# A minibinder against a Providencia DNA-binding protein

A leucine on a β-strand marks this site on a DNA-binding protein from Providencia. Aromatic and acidic side chains lie nearby, and the 63-residue starting minibinder reaches the leucine from both its third strand and its first helix.

Target sequence: MALFTFTLTLSGVTADTEGLVDTIFAAGCGDALVCFYGKSVYLEFDREAESFDRAIETAITDIESTSMSIKVESIDSALVGLSDIAELTGLTRQAVALLKDGARGKGHFPAPVQRLRGASPLWDWASVADWLQQNNRLSHNPELYEQAKILCKWNLVLRNCANEYIDELQKLTTKLAKQRKQKRLTEVNR

Starting binder: MEYIIVVRGGQIHVYAYDPDDDEPQYVTYMRKTKSPEELEEALEKVQAQMRRRGRPYRLRRED

Computed backbone of the complex, before any changes:
């Protein structure tokens, strides 16, 4: 048993929903703080579980078992800025910036995936965590990479459940995955 | 981000203020407790949660 911290964002309810806090408590989520950003609701969990995967799975199940039309939309953090990376890793913001710019490490830090024209671009956290693991920057917190992958998995599950084109999505995913695997095999046989 | 935990009317409220924003960012609250013992247990849980997340806070009792 270990203690895991994570945040679920919710839909189907708002800050004004009557009985919201009591409903979440009754669902077995007394280990979560019910938080608000304007009308939007999110839950900050400190959950004891046998694994991070089980902590997330049981939290989603608990919330979606209620009589309210509550849905879990996402798990923070899937997209990160440099300050978020620093907080998650315990590195300084300056150290993260040097890794991003190639002044430290072996280069090839992942490209940002969102807000490329702004002052605060966003990266995929699982991709950054993978790069940090490969560059030996997570040895002080070896669980962080595995936890980032679990977050990525559950966020994909949540997005897929909301997708009205799920059958087409699965076919396209399989097709592209095969194309990428074939390209890697061709490069290796050269 | 600055946090204030307020105990008011047997209930715990948490306020957060981002100094870069003009307005408070969020308010959260705990369910109303039935006894002083229950209130103190809930308050300790909230404080532990703030400490675990590295959130410096002030505590204000208005009861």
């Amino acid at each position: 048993m270990a203690l895991f911290t994570f945040t679920l964002t919710l839909s189907g309810v708002t800050a004004d929903t009557e009985g919201l806090v009591d409903t979440i408590f009754a669902a077995g989520c007394g280990d979560a703080l019910v938080c608000f950003y304007g009308k939007s609701v999110y839950l900050e969990f400190d959950r004891e579980a046998e694994s991070f995967d089980r902590a997330i799975e049981t939290a989603i199940t608990d919330i979606e078992s209620t009589s309210m039309s509550i849905k879990v939309e996402s798990i923070d953090s899937a997209l990160v800025g440099l300050s978020d990376i620093a907080e998650l890793t315990g590195l300084t913001r300056q150290a993260v910036a040097l890794l991003k710019d190639g002044a430290r490490g072996k280069g090839h830090f992942p490209a940002p995936v969102q807000r490329l024209r702004g002052a605060s671009p966003l990266w995929d956290w699982a991709s950054v965590a993978d790069w940090l693991q490969q560059n030996n920057r997570l040895s002080h917190n070896p669980e962080l990479y595995e936890q980032a992958k679990i977050l990525c998995k559950w966020n994909l599950v949540l997005r897929n459940c909301a997708n009205e084109y799920i059958d087409e999505l699965q076919k396209l995913t399989t097709k592209l995955a095969k194309q990428r695997k074939q390209k890697r095999l061709t490069e290796v046989n050269r | 981000m600055e946090y204030i935990i307020v105990v008011r009317g047997g209930q715990i409220h948490v306020y957060a203020y981002d100094p870069d924003d003009d307005e408070p960012q969020y308010v959260t609250y705990m369910r109303k407790t039935k006894s002083p013992e229950e209130l103190e247990e809930a308050l300790e849980k909230v404080q532990a949660q703030m400490r675990r997340r590295g959130r410096p806070y002030r505590l204000r009792r208005e009861d």

All structures here are modelled, and every effect on binding is calculated rather than measured. Each mutant is made from the running best and compared with it.

## Binder strand 3 and helix 1

Mutant 1 combines p.Tyr29Ala with p.Thr33Gly, and predicted binding is stronger than for the starting design. Binder Tyr29 rests against target Val21 and Phe36, whereas alanine only grazes target Val21, Phe25 and Leu33. Binder loop position 33 has no steady contact either way. Binder Thr28 gains a backbone hydrogen bond to target Val34, and binder Lys32 a salt bridge to target Asp22. Removing the ring may let the strands approach, though neither change is tested alone. This becomes the running best.

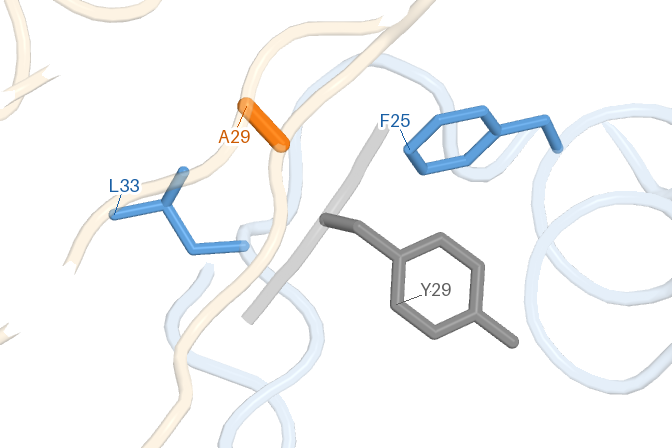
The p.Tyr29Ala change near target Phe25 and Leu33, with the old binder laid onto the new pose, the old side chain gray, the new one orange and target residues blue. Each close-up shows one of several predicted models, with close polar atoms joined by dashes; a bond that most other predictions lack is treated as absent in the text.

Mutant 2, p.Gln49Trp, is predicted to diminish binding greatly. In helix 1, the glutamine lies against target Leu33 and Asp46 and hydrogen-bonds to the Glu44 backbone. Tryptophan keeps these contacts and also reaches target Asp31 and Ala32. However, the binder's new links to target Val34 and Asp22 disappear, and binder Val46 leaves target Leu33. Other strand contacts form, suggesting that the bulky ring shifts the binder's seating.

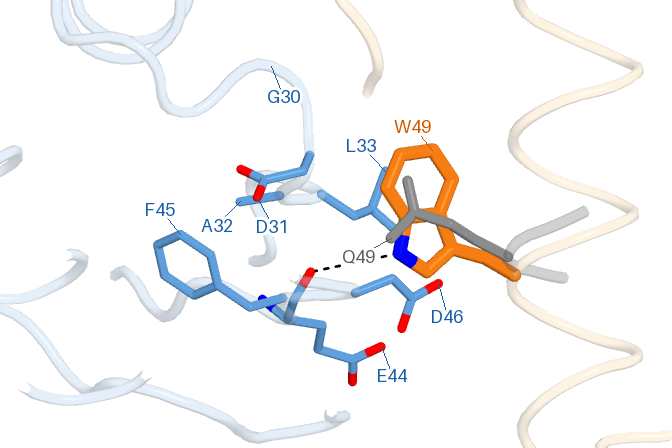
The p.Gln49Trp change among target Asp31, Ala32, Leu33, Glu44 and Asp46.

With p.Arg31Ser and p.Arg53Lys, mutant 3 scores far below the running best. Binder Arg31 leans on target Phe25, while binder Arg53 forms salt bridges with target Glu44 and Asp46 and a hydrogen bond to the Phe45 backbone. Lysine retains the charge but lacks arginine's broad fan of hydrogen-bond donors. The mutant cannot be placed reliably on the target, so the cause remains uncertain.

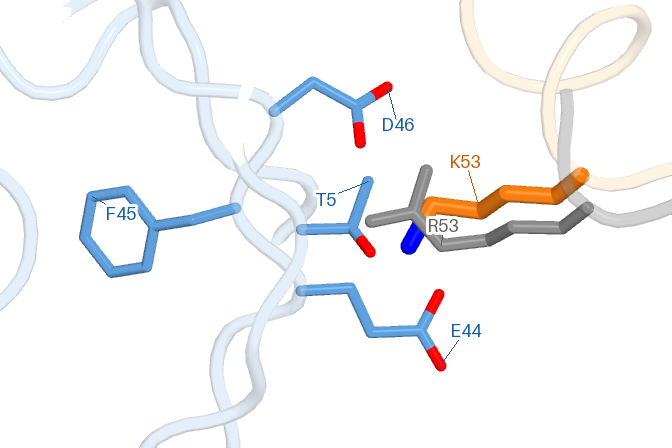
The p.Arg53Lys change with target Thr5, Glu44, Phe45 and Asp46.

## Along the target's Leu33 strand

Mutant 4 carries p.Tyr26Leu and p.Thr28Val, which together are predicted to boost binding. Leucine keeps the tyrosine's contact with target Phe36, and valine brings a wholly nonpolar side chain to target Leu33. The backbone hydrogen bonds to target Phe36 and Val34 pass from binder positions 26 and 28 to Val27 and Ala29. This altered pairing and hydrophobic contact may outweigh the loss of binder Lys32's salt bridge. Both changes are carried forward.

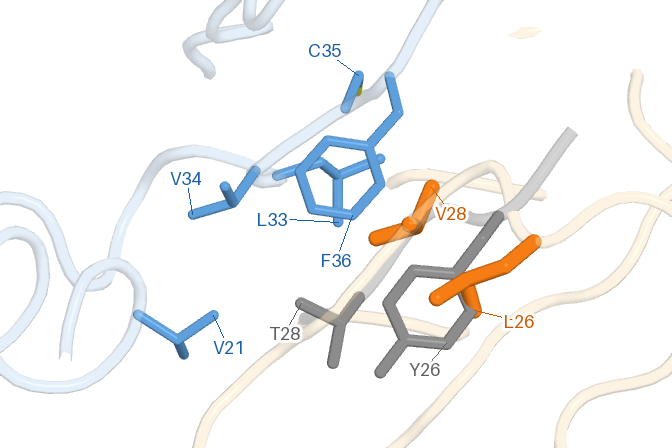
The p.Tyr26Leu and p.Thr28Val changes beside target Val21 and Leu33 through Phe36.

In mutant 5, p.Val27Ile and p.Met30Lys make predicted binding weaker. Isoleucine meets target Cys35 but lacks valine's backbone bond to Phe36. The methionine covers target Ala32 and Leu33, whereas lysine lies against Val21. Binder Arg31 also loses a salt bridge to target Asp22. A charged side chain may be a poor substitute on this nonpolar surface, but the two changes are not separated here.

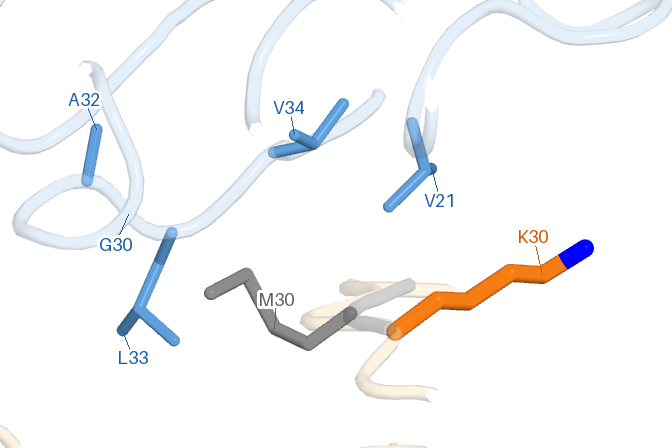
The p.Met30Lys change near target Val21, Ala32 and Leu33.

Mutant 6, p.Lys32Ala, scores about level with the running best and is not kept. By now this binder loop lysine has no steady partner, and alanine merely brushes target Phe25. Some contacts come and go elsewhere, but the lysine appears dispensable.

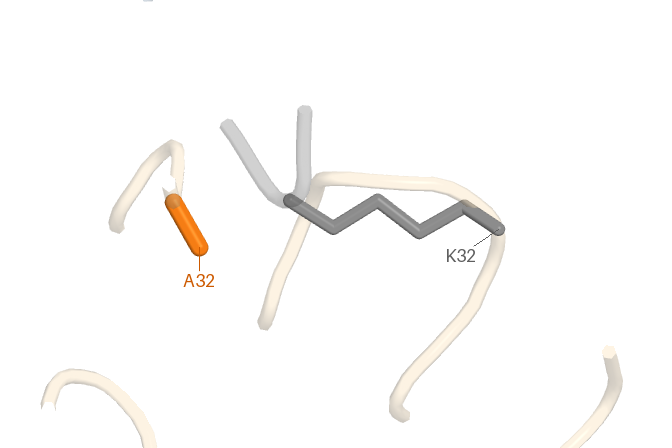
The p.Lys32Ala change, with no target residue near enough to draw.

For mutant 7, with p.Ala29Ser and p.Val46Leu, predicted binding is much weaker. Binder Ala29 pairs with the backbone of target Val34 and sits against Phe36, while serine only skims them. Leucine at binder position 46 meets target Leu33 as valine does. The hydroxyl may be unwelcome between the strands, or the longer leucine may displace the binder.

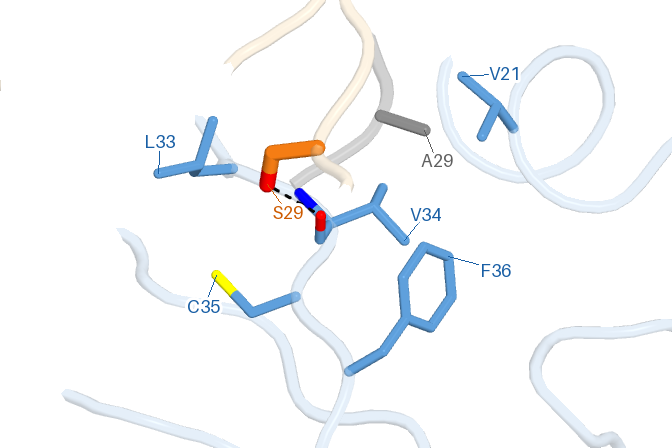
The p.Ala29Ser change opposite target Val21, Val34 and Phe36.

Mutant 8 introduces p.Val28Pro and p.Ala29Tyr and scores below the running best. Proline contacts target Leu33 and Cys35, and the restored tyrosine reaches target Val21, but the backbone bonds to target Val34 and Phe36 are gone. Proline fits poorly in regular β-strands and tyrosine needs room, so either could disturb the pairing.

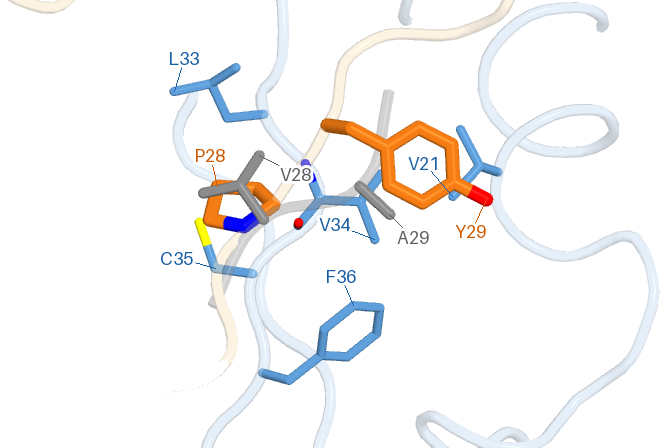
The p.Val28Pro and p.Ala29Tyr changes with target Val21 and Leu33 through Phe36.

Mutant 9 joins p.Met30Lys to p.Gln49Trp and is predicted to diminish binding sharply. Lysine gives up methionine's hold on target Ala32 and Leu33 and scarcely reaches Val21. Tryptophan spreads over target Asp31, Ala32, Leu33 and Asp46, which apparently cannot compensate as the binder loses its backbone bonds to target Val34 and Phe36.

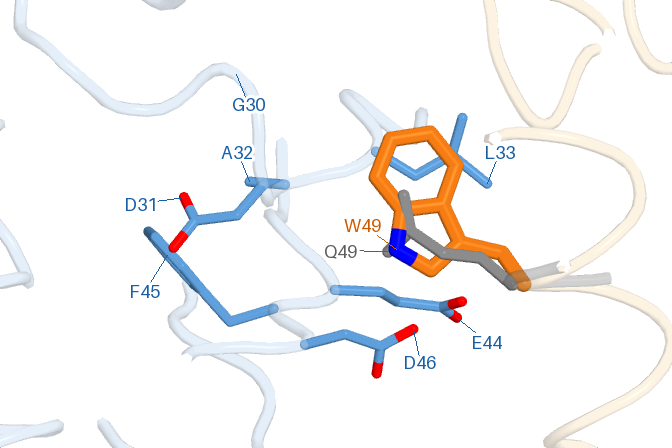
The p.Gln49Trp change beside target Gly30 through Leu33 and Glu44 through Asp46.

Mutant 10, p.Val28Ala, scores above the running best and replaces it. Valine contacts target Leu33, but the smaller alanine nestles against both Leu33 and Cys35. Binder Gln11, on strand 2, also comes to rest on target Val21. A lone methyl group probably allows a closer fit where the backbones pair.

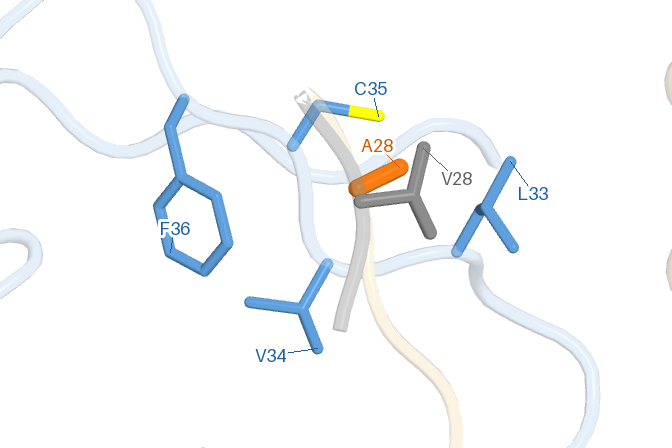
The p.Val28Ala change facing target Leu33, Val34, Cys35 and Phe36.

## Around the target's acidic residues

Mutant 11, p.Lys45Arg, leaves predicted binding essentially unchanged and is not retained. The helix lysine only grazes target Gly30, and arginine adds an equally faint touch on target Asp31. The charge is conserved and neither side chain engages firmly, which may explain the indifference.

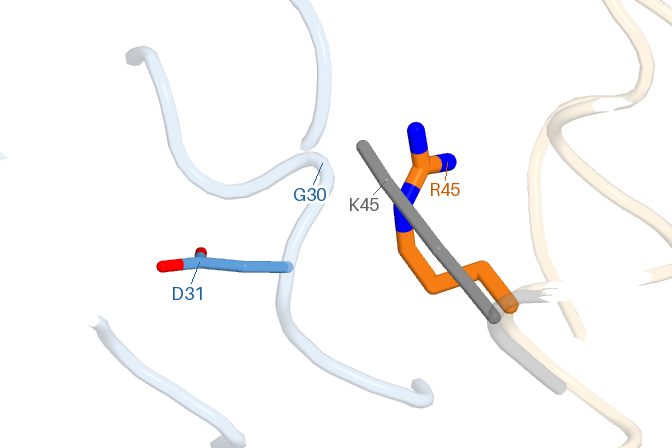
The p.Lys45Arg change near target Gly30 and Asp31.

Mutant 12 has p.Arg31Val and p.Arg53Glu, and its predicted binding is weaker. Valine touches target Val21 and Phe25 but cannot replace binder Arg31's salt bridge to target Asp22. At binder position 53, the bridges to target Glu44 and Asp46 give way to a negative charge close to Glu44. Lost attraction and new repulsion plausibly both contribute.

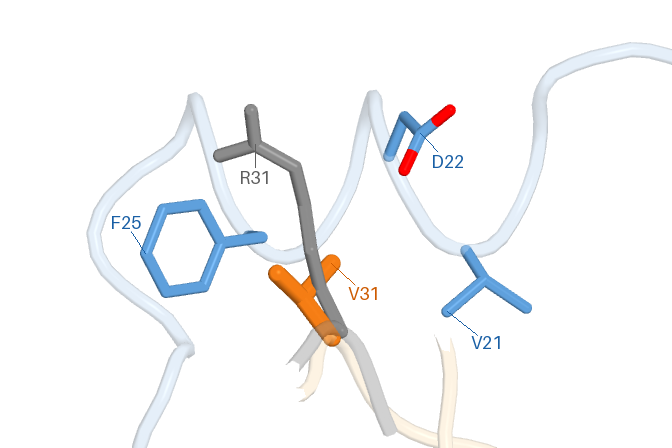
The p.Arg31Val change with target Val21, Asp22 and Phe25.

Mutant 13 applies p.Gln49Trp to the binder that now carries Ala28, and it scores below the running best. Here tryptophan lies across target Leu33, Cys35 and Glu44, without glutamine's contact to Asp46. Binder Val46 loses target Leu33, and binder Arg52 no longer rests on target Leu3 and Asp46. The ring seems to gain its contacts at its neighbours' expense.

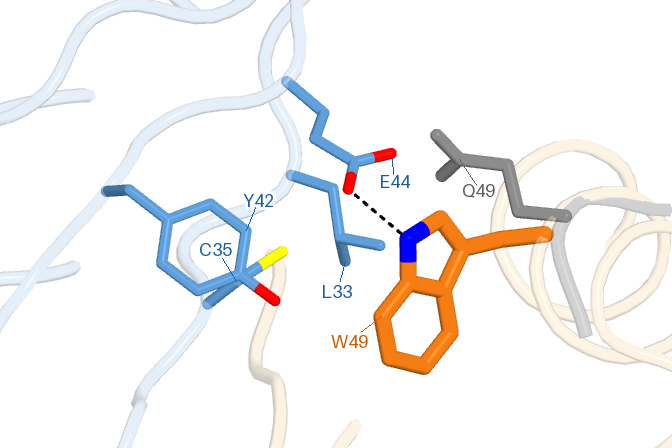
The p.Gln49Trp change among target Leu33, Cys35, Tyr42 and Glu44, with the old binder laid onto the new pose.

## The target's Gly30 loop and adjoining strand

Pairing p.Val27Ile with p.Lys45Arg, mutant 14 scores about the same as the running best, which stays in place. Isoleucine preserves the backbone bond to target Phe36, and arginine hydrogen-bonds to the backbone of target Gly30. Both valine and isoleucine are β-branched and suit strands. Their apparent equivalence points toward p.Met30Lys as the liability in mutant 5, although the background differs.

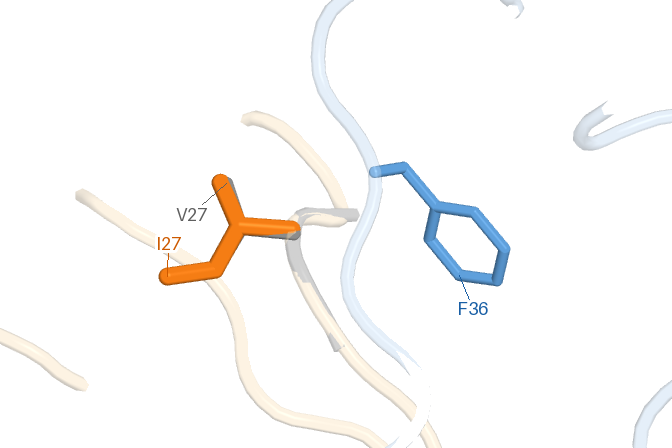
The p.Val27Ile change next to target Phe36.

In mutant 15, p.Ala28Tyr is predicted to diminish binding by a wide margin. Tyrosine keeps alanine's contact with target Leu33 but not with Cys35. Binder Ala29 loses its backbone bond to target Val34, while binder Gln11 and Met30 part from target Val21 and Leu33, respectively. The ring probably wedges the surfaces apart.

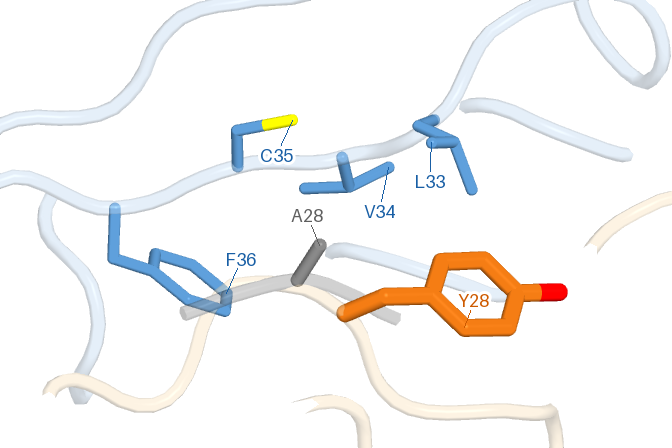
The p.Ala28Tyr change against target Leu33 through Phe36.

Mutant 16 brings p.Lys45Arg and p.Ala48Phe, with little effect on predicted binding. Arginine engages target Gly30 and Asp31, and phenylalanine reaches target Leu3 and Asp46, where alanine has no steady contact. Binder Arg52 stops resting on those same two residues, so the gain may be only an exchange. Neither change is kept.

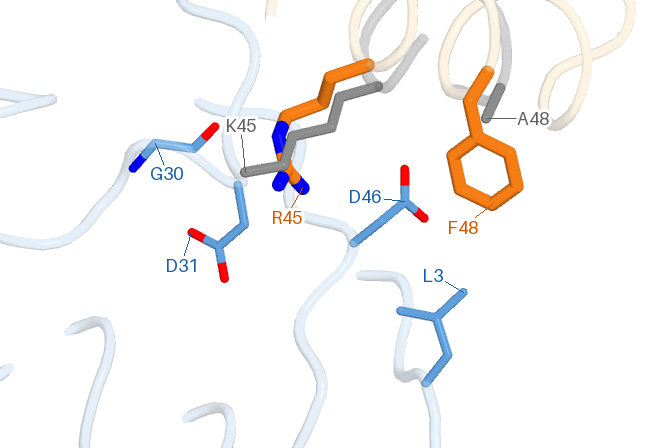
The p.Lys45Arg and p.Ala48Phe changes with target Leu3, Gly30, Asp31 and Asp46.

With p.Met30Trp and p.Val46Ile in mutant 17, predicted binding is far weaker. Both binder positions still contact target Leu33, and tryptophan adds target Gly30 and Ala32, while binder Gln11 leaves target Val21. Crowding is possible, but the contacts do not explain so large a drop.

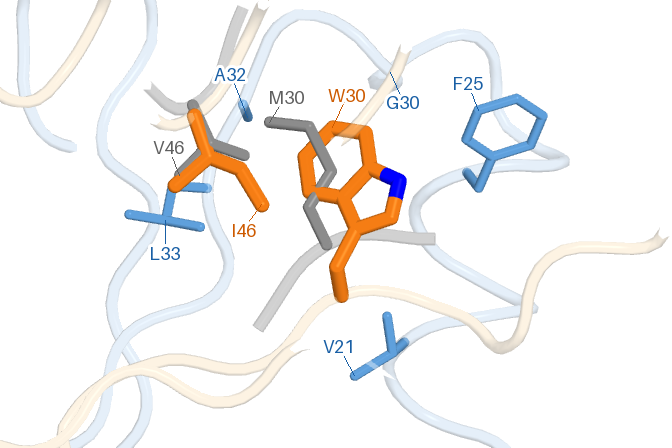
The p.Met30Trp and p.Val46Ile changes near target Val21, Phe25, Gly30, Ala32 and Leu33.

## The whole interface

The overall best is mutant 10, which differs from the start by p.Tyr26Leu, p.Thr28Ala, p.Tyr29Ala and p.Thr33Gly. Its predicted binding is far stronger than the starting design's, and its interface is modelled with confidence.

Final binder: MEYIIVVRGGQIHVYAYDPDDDEPQLVAAMRKGKSPEELEEALEKVQAQMRRRGRPYRLRRED

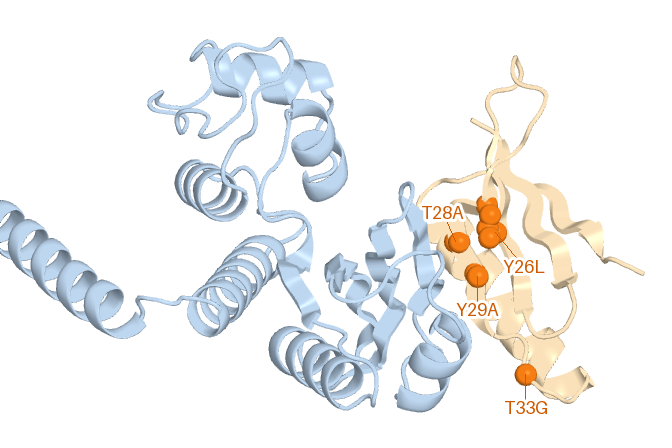
The final complex, with the target pale blue, the binder pale orange and side chains that differ from the start as orange spheres.

The predictions favor a binder strand that pairs closely with the target, using the backbones of binder positions 27 and 29 to bond with target Phe36 and Val34. Alanine is the best residue tried at binder position 28, facing target Leu33 and Cys35. It also looks preferable at 29, although that position is never changed alone. Medium-sized nonpolar side chains surround this pairing, with binder Leu26 on target Phe36 and binder Met30 and Val46 on target Leu33.

On the acidic surfaces, the favored design supplies positive charge: binder Arg31 meets target Asp22, and binder Arg52, Arg53 and Arg55 serve target Glu44 and Asp46. Slender, polar binder Gln49 lies between target Leu33 and Asp46 and bonds to the Glu44 backbone. Binder positions 32, 45 and 48 appear tolerant of the changes tried.

The predictions most clearly disfavor tyrosine at binder position 28 and tryptophan at 49. Combined changes also count against proline at 28, serine or tyrosine at 29, lysine or tryptophan at 30, larger side chains at 46, and replacing the arginines at 31 and 53. Overall, they favor close backbone pairing and complementary charge over added bulk.